The target is a DUF6933 domain-containing protein from Alkalispirochaeta.

Target sequence: MILRLTAKSLKKIRTTEIDHEENQEKEKSLNEWYVNHFTLDRKGFFIITESKSLYSKIVPSAGSSKRKAFEVMIKNAFQEIENDHDFAKDKLSEEDMLICKTNNRSILGSQTDLIRMAKGIYYCHFEDADLSKINETPMSYTGSFPNKDIMEEIRKRKCF

Starting minibinder sequence: MREIIRSMRDLRKSYLRLVRRAVRRYERHGAGDPEAKRRLRRFLARLYDAYSEVAHKLAAKLQ

This is the structural model for those sequences.
Amino acid sequence: MILRLTAKSLKKIRTTEIDHEENQEKEKSLNEWYVNHFTLDRKGFFIITESKSLYSKIVPSAGSSKRKAFEVMIKNAFQEIENDHDFAKDKLSEEDMLICKTNNRSILGSQTDLIRMAKGIYYCHFEDADLSKINETPMSYTGSFPNKDIMEEIRKRKCF
Amino acid sequence: MREIIRSMRDLRKSYLRLVRRAVRRYERHGAGDPEAKRRLRRFLARLYDAYSEVAHKLAAKLQ
């Protein structure tokens, strides 16, 4: 699995070493996720975005000040996705993770828009905000919903 | 189809610009003021409802 971190995200986890993605060959869908860092009401967060669907998970960044702690946080975030969608096989949290740099401005632009949407949702409800609602609106530049675009790949993982 | 996708993108950009302006104004001038917080919540809720209604109508045309 490839995690593509922005410069801000790499600085947040204090990582100076990135992995070489040419040493890993993954043919599975849901294999590339973009990670960006942002602040919201003076709290730090990561947004973790699947590169094709733009499906996103937002988690607190507190306690992720080292690469190992960050990898644990990412595995926990994937476990939440798996539980929310009743994964029966091909669990995301069981994949080996490569930490790499971002390489697609269009995905980063979409991720910035998702962050702004999340801020809009947060300031409607504050502590009661459901930030997963960023996946339920047609926010994609492709005219698609992140929840809809990821559903075929999720469906494949719900059955043995 | 291209015109609809372009309209969705333009609508999203307009929505997000208004959200950014309202949030920045609150953070600079309204933080700690309960009335400013209530005004922000009401404005953003109304703005989201307007955006969402138009965005869903546009998305339905792509089906």

All structures and binding effects here are computed predictions that would take experiments to confirm.

## Trial 1: R12P, K13Y, V23A, K37M

In the starting binder, our first template, Arg12 forms a salt bridge with target Asp113, Val23 and Lys37 rest against target Tyr123 and Phe126, and Lys13 has no steady partner. The four substitutions are predicted to impair binding severely. No reliable pose emerges, plausibly because proline both removes the bridge and disrupts the binder's first helix.

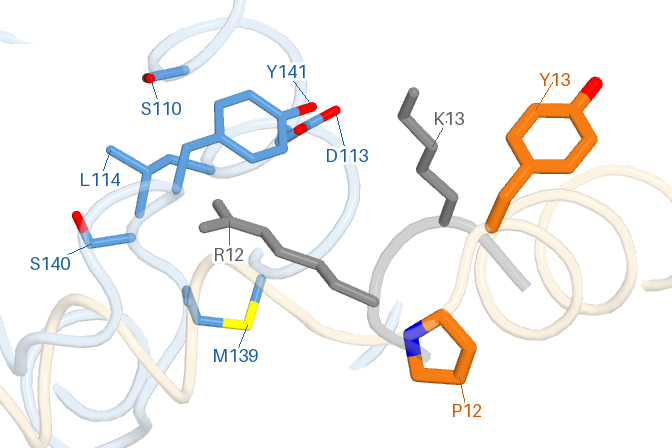
R12P and K13Y overlaid on the earlier pose near target Asp113 and Met139, with old side chains gray, new ones orange and target residues blue. The close-ups each come from a single predicted structure, whose polar contacts are dashed; the discussion ignores those that don't recur across predictions.

## Trial 2: L44E

Leu44, in the binder's second helix, lies against target Tyr123. Glutamate comes out far ahead in the prediction, and L44E joins the template. Glu44 touches both Tyr123 and Cys124, while binder Val19 and Tyr48 gain contacts with target Gly120 and Ile121. The benefit may come from better seating along this target helix, since no new salt bridge appears.

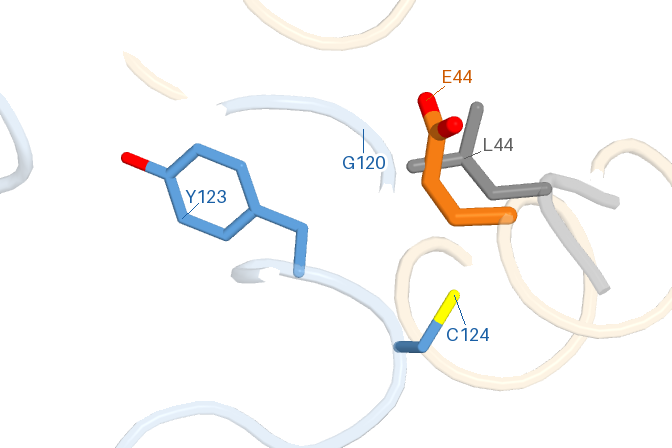
L44E beside target Gly120, Tyr123 and Cys124.

## Trial 3: L16Y, R41K

Leu16, in the binder's first helix, nestles against target Asp113, Arg116 and Met117, while Arg41, in the second, meets target Cys124 and Phe126. The variant is far inferior by the score. The binder shifts and neither new residue holds a contact, leaving the blame unresolved.

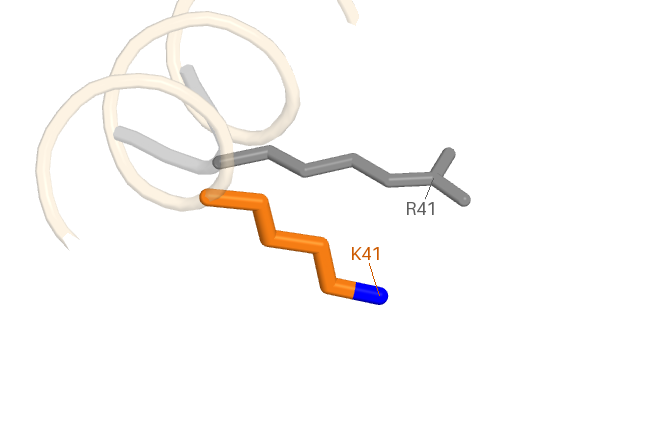
R41K, with the old binder overlaid on the new pose and no target residue close enough to draw.

## Trial 4: I5L, L16Y

Binder Ile5 only grazes target Ser140, and Leu16 sits on its Asp113, Arg116 and Met117 patch. This pair comes out far behind in the prediction. Leu5 settles against Ser140, but Tyr16 keeps only Arg116, and binder Tyr26 and Glu27 let go of target Tyr123. Those losses seem to outweigh the new contacts.

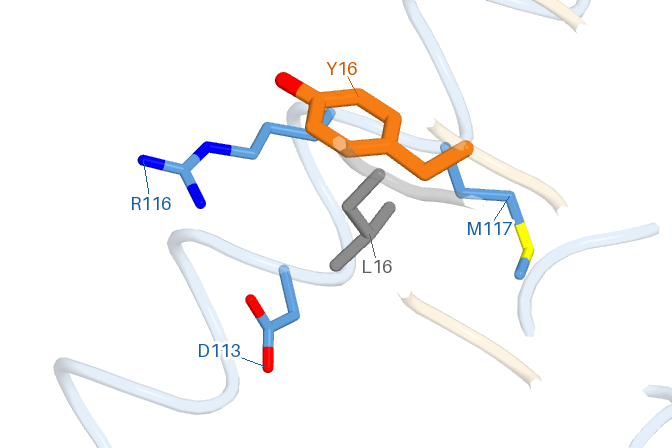
L16Y near target Asp113, Arg116 and Met117.

## Trial 5: L16Y

Now only binder Leu16 changes, on the same target patch. The substitution is predicted to impair binding greatly. The pose shifts, Tyr16 again keeps only Arg116, and the same Tyr123 contacts vanish. In this template, the larger ring apparently cannot fit without displacing the binder.

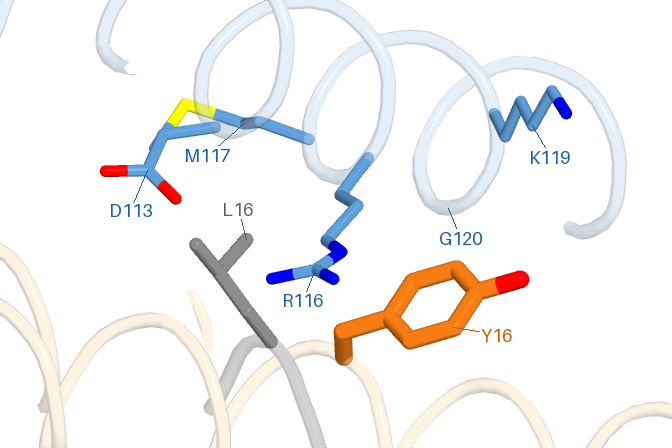
L16Y among target Asp113, Arg116, Met117 and Gly120.

## Trial 6: E27Y, A31R

Binder Glu27 hydrogen-bonds to target Tyr123, while Ala31, in the binder's loop, has no lasting contact. The variant is superior by the score, and both substitutions enter the template. Tyr27 lies against target Tyr123 and Phe126, and Arg31 stays free. Aromatic packing is a plausible explanation, although neither change is tested alone.

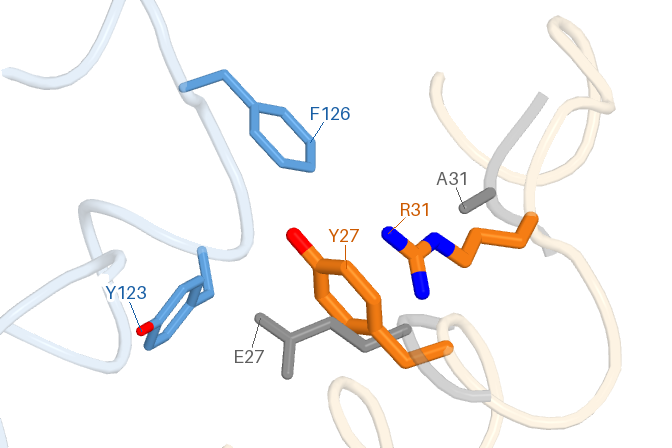
E27Y and A31R with target Tyr123 and Phe126, the old binder overlaid on the new pose.

## Trial 7: R20D, A45S

Binder Arg20 has no stable partner, and Ala45 just brushes target His125. Predicted binding is essentially unchanged, so the template stays. Asp20 forms a salt bridge with target Arg116, while Ser45 behaves much like alanine. The bridge may only repay the cost of pulling water away from its charges.

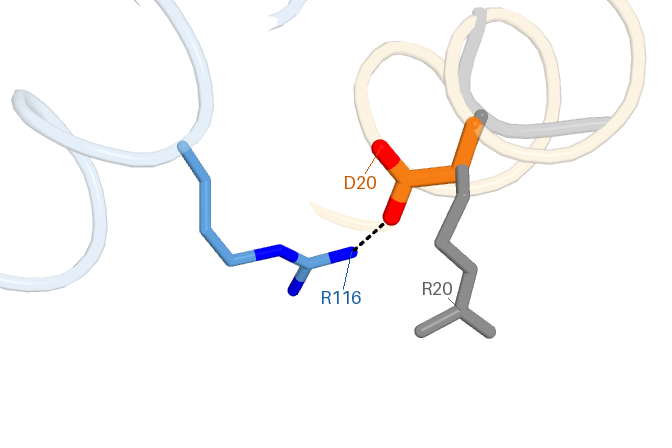
R20D beside target Arg116.

## Trial 8: L62A

Leu62, near the binder's end, covers target Gly143. Alanine comes out far behind in the prediction. It scarcely reaches target Ser144, and binder Ala55 and His56 lose target Pro138 and Pro146. Glycine leaves its backbone accessible, and leucine's reach probably helps anchor the helix there. New salt bridges elsewhere do not compensate.

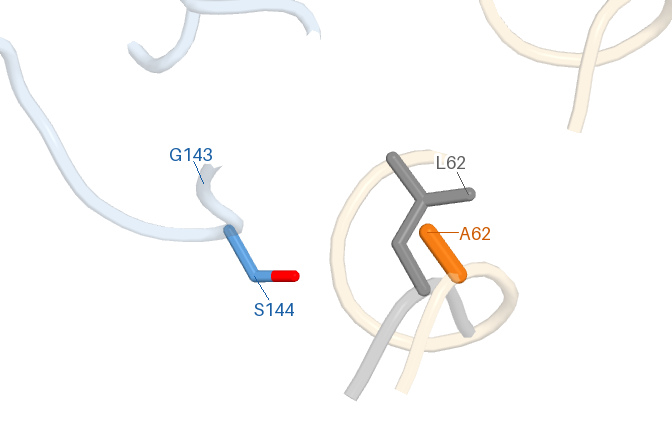
L62A next to target Gly143 and Ser144.

## Trial 9: R9D, Q63E

Binder Arg9 skims target Ser140, while the terminal Gln63 touches target Ser144 and Phe145 and hydrogen-bonds to the Ser144 backbone. The variant is far inferior by the score. Asp9 gains a hydrogen bond to Ser140, but Glu63 loses both Phe145 and the backbone bond. Glutamate lacks glutamine's hydrogen bond donor, which may matter, though Asp9 could also contribute.

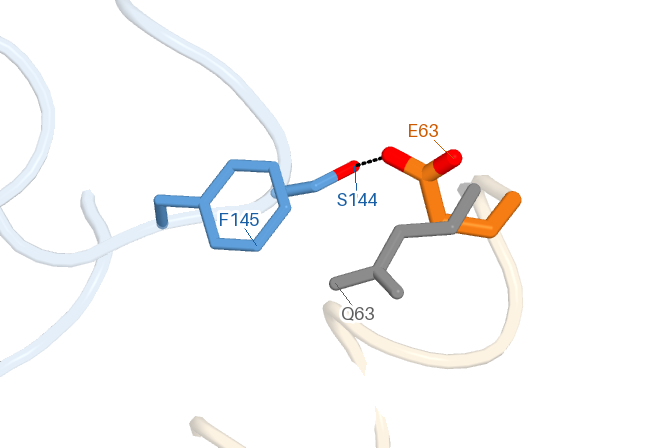
Q63E beside target Ser144 and Phe145.

## Trial 10: L16F, Y48L

Binder Leu16 occupies its usual patch, and Tyr48 touches target Met117, Lys133 and Thr137, hydrogen-bonding to the Lys133 backbone. Together the substitutions are predicted to impair binding sharply. The pose shifts, with Phe16 keeping leucine's partners and Leu48 holding none. That points toward the loss of Tyr48 without isolating it.

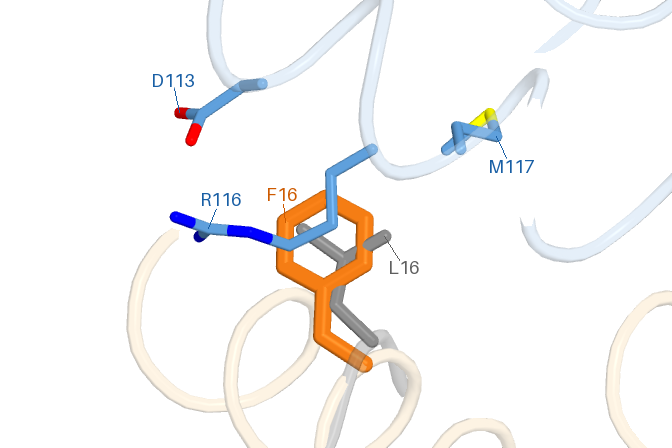
L16F against target Asp113, Arg116 and Met117.

## Trial 11: M8T, L16D

Binder Met8 lies along target loop residues Pro138, Met139 and Ser140, and Leu16 meets target Asp113, Arg116 and Met117. The pair comes out behind in the prediction. Thr8 hardly reaches Pro138, and Asp16 retains only Arg116. Both shorter, polar side chains probably give up useful nonpolar contact.

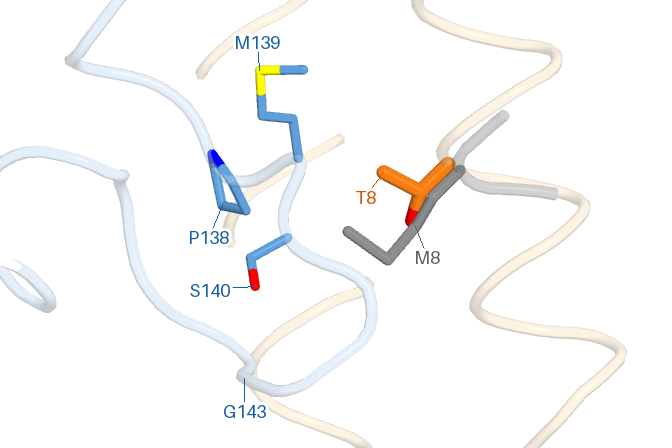
M8T near target Pro138, Met139 and Ser140.

## Trial 12: I5M, L16Y, R41K, A45S

Binder Ile5 and Ala45 lightly touch target Ser140 and His125, respectively. Leu16 holds its patch, while binder Arg41 leans on His125 and bridges to target Glu127 and Asp128. The combination is predicted to improve binding, and all four substitutions are carried forward.

Tyr16 now keeps leucine's partners and hydrogen-bonds to both the side chain and backbone of target Asp113. Lys41 retains His125 and Asp128, while Met5 and Ser45 remain marginal. Binder Arg12 and Lys37 gain salt bridges to Asp113 and Glu127.

Why does L16Y fare differently here? The template has acquired Tyr27 and Arg31 since trial 5, and these or the accompanying substitutions may position the ring better. The contacts do not reveal which.

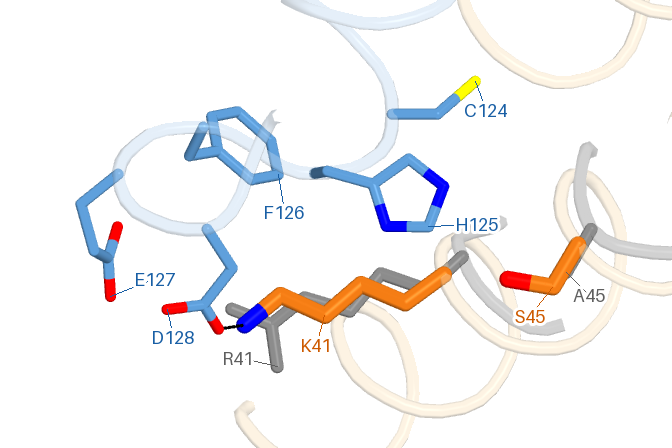
R41K and A45S near target His125, Glu127 and Asp128.

## Trial 13: K41F

Binder Lys41 rests on target His125 and pairs with Asp128. Phenylalanine is inferior by the score. It preserves the His125 contact but cannot form the salt bridge, suggesting that positive charge is useful beside this acidic loop.

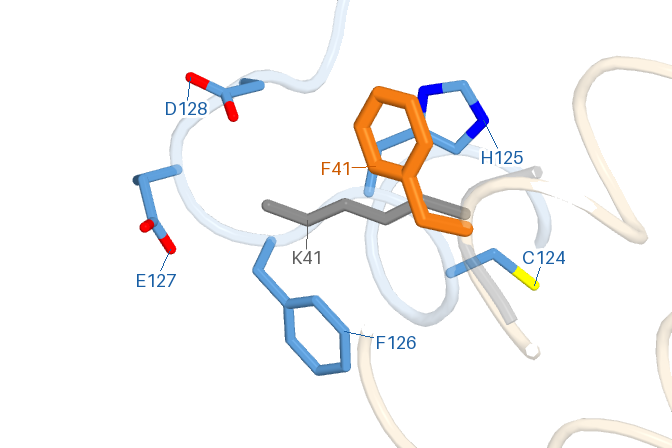
K41F beside target His125 and Asp128.

## Trial 14: Y48F, Y51T

Binder Tyr48 touches target Lys133 and Thr137 and bonds to the Lys133 backbone, while Tyr51 lies on target Met117 and Thr137. The variant comes out far behind in the prediction. Phe48 contacts Met117 and Lys133 but has no hydroxyl for the bond, and Thr51 loses steady contact. Either loss, or both, could be responsible.

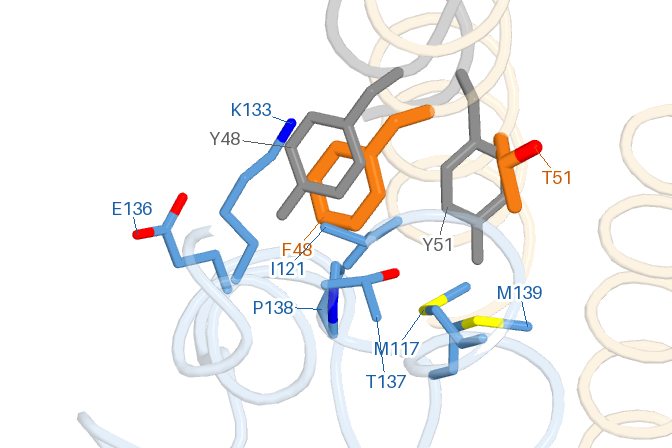
Y48F and Y51T near target Met117, Lys133 and Thr137.

## Trial 15: M5I, M8E, R9Y, L40G

Binder Met5 and Arg9 graze target Ser140, Met8 spans target Pro138 to Ser140, and Leu40 meets target Cys124 and Phe126. These substitutions are predicted to impair binding severely. With no dependable pose, explanations are tentative: Glu8 puts charge on a largely nonpolar patch, and Gly40 removes packing and may loosen the helix.

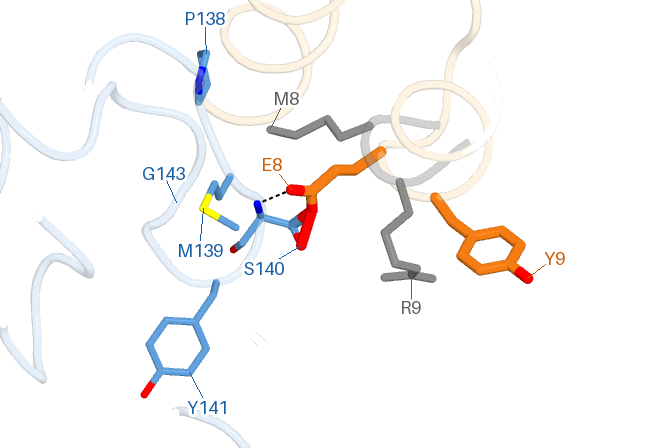
M8E and R9Y with target Pro138, Met139 and Ser140.

## Trial 16: Y16F, K41I

Binder Tyr16 hydrogen-bonds to target Asp113, and Lys41 pairs with target Asp128. The variant is inferior by the score. Phe16 keeps the packing without the hydrogen bonds, Ile41 only brushes target Cys124 and His125, and binder Lys37 loses its bridge to target Glu127. Nonpolar bulk seems a poor replacement for these polar links.

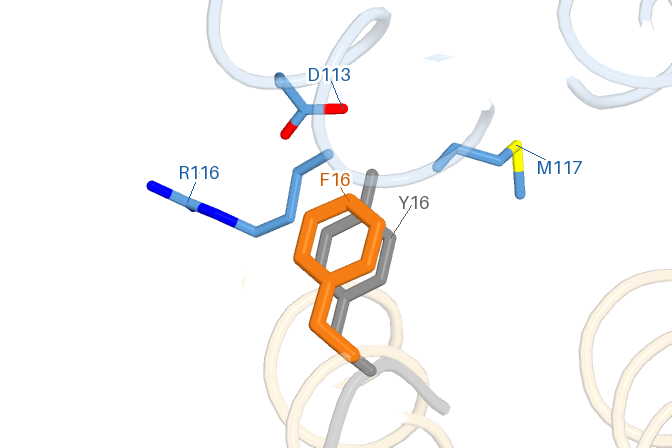
Y16F against target Asp113, Arg116 and Met117.

## Trial 17: M8G, Y26F, Y27N, E44Q

Binder Met8 lines the target's Pro138 loop, Tyr26 touches target Phe126, and Tyr27 skims target Tyr123 and Phe126. Binder Glu44 contacts target Cys124 and hydrogen-bonds to His125. The set comes out far behind in the prediction. Gly8, Phe26 and Asn27 all disengage, while Gln44 sits by Tyr123 and Cys124 without the His125 bond. Several losses probably add up.

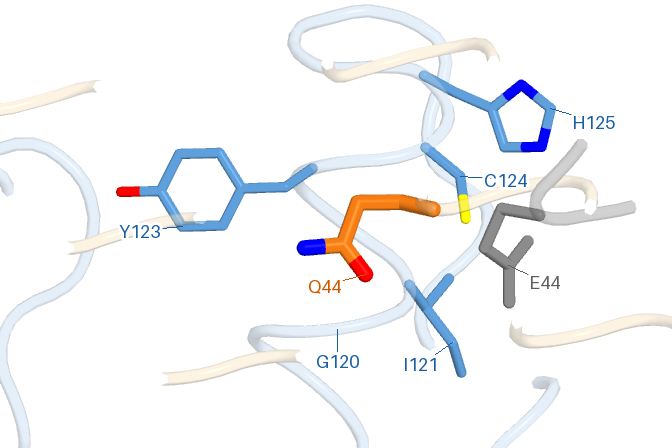
E44Q near target Tyr123, Cys124 and His125.

## Trial 18: R12E, Y16D, K37P, K41W

Binder Arg12 and Tyr16 engage target Asp113, while Lys37 and Lys41 pair with target Glu127 and Asp128. The variant is far inferior by the score. It adopts a different pose in which none of the new residues holds contact. Likely causes include repulsion from Asp113, lost salt bridges and a proline within the second helix.

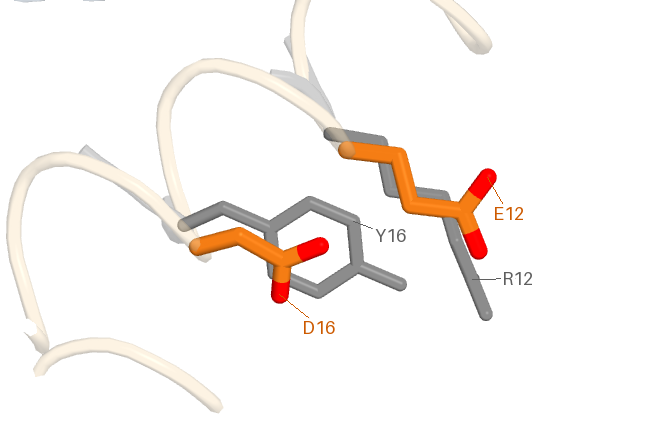
R12E and Y16D, with the old binder overlaid on the new pose and no target residue near enough to draw.

## What this target wants

The best design is the template from trial 12, carrying I5M, L16Y, E27Y, A31R, R41K, L44E and A45S. It comes out far ahead of the start in the prediction, with a confidently modelled interface.

Final sequence: MREIMRSMRDLRKSYYRLVRRAVRRYYRHGRGDPEAKRRLKRFESRLYDAYSEVAHKLAAKLQ

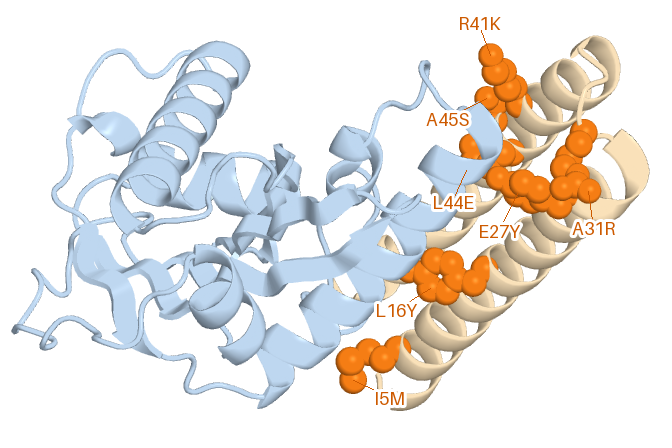
The final complex, with the target pale blue, the binder pale orange and side chains that differ from the start as orange spheres.

On the binder's first helix, the predictions favor a long nonpolar Met8 against the target's Pro138 loop, and Arg12 and Tyr16 around target Asp113 and Met117. Tyrosine's value depends on context: it appears only among designs that come out behind until it can hydrogen-bond to Asp113, whereas leucine fits the earlier templates.

Around target Cys124 to Asp128, they favor binder Leu40 for packing, positive charges at 37 and 41, and Glu44, the clearest gain from a single substitution. Farther along the binder, they favor Tyr48 bonding to the target's Lys133 backbone, an aromatic Tyr51 on target Met117, a bulky Leu62 over target Gly143, and Gln63's amide at target Ser144. Several of these preferences rest on grouped substitutions.

The predictions argue against prolines within the helices, shrinking the nonpolar anchors, placing acids opposite Asp113, and trading established polar links for bulk alone.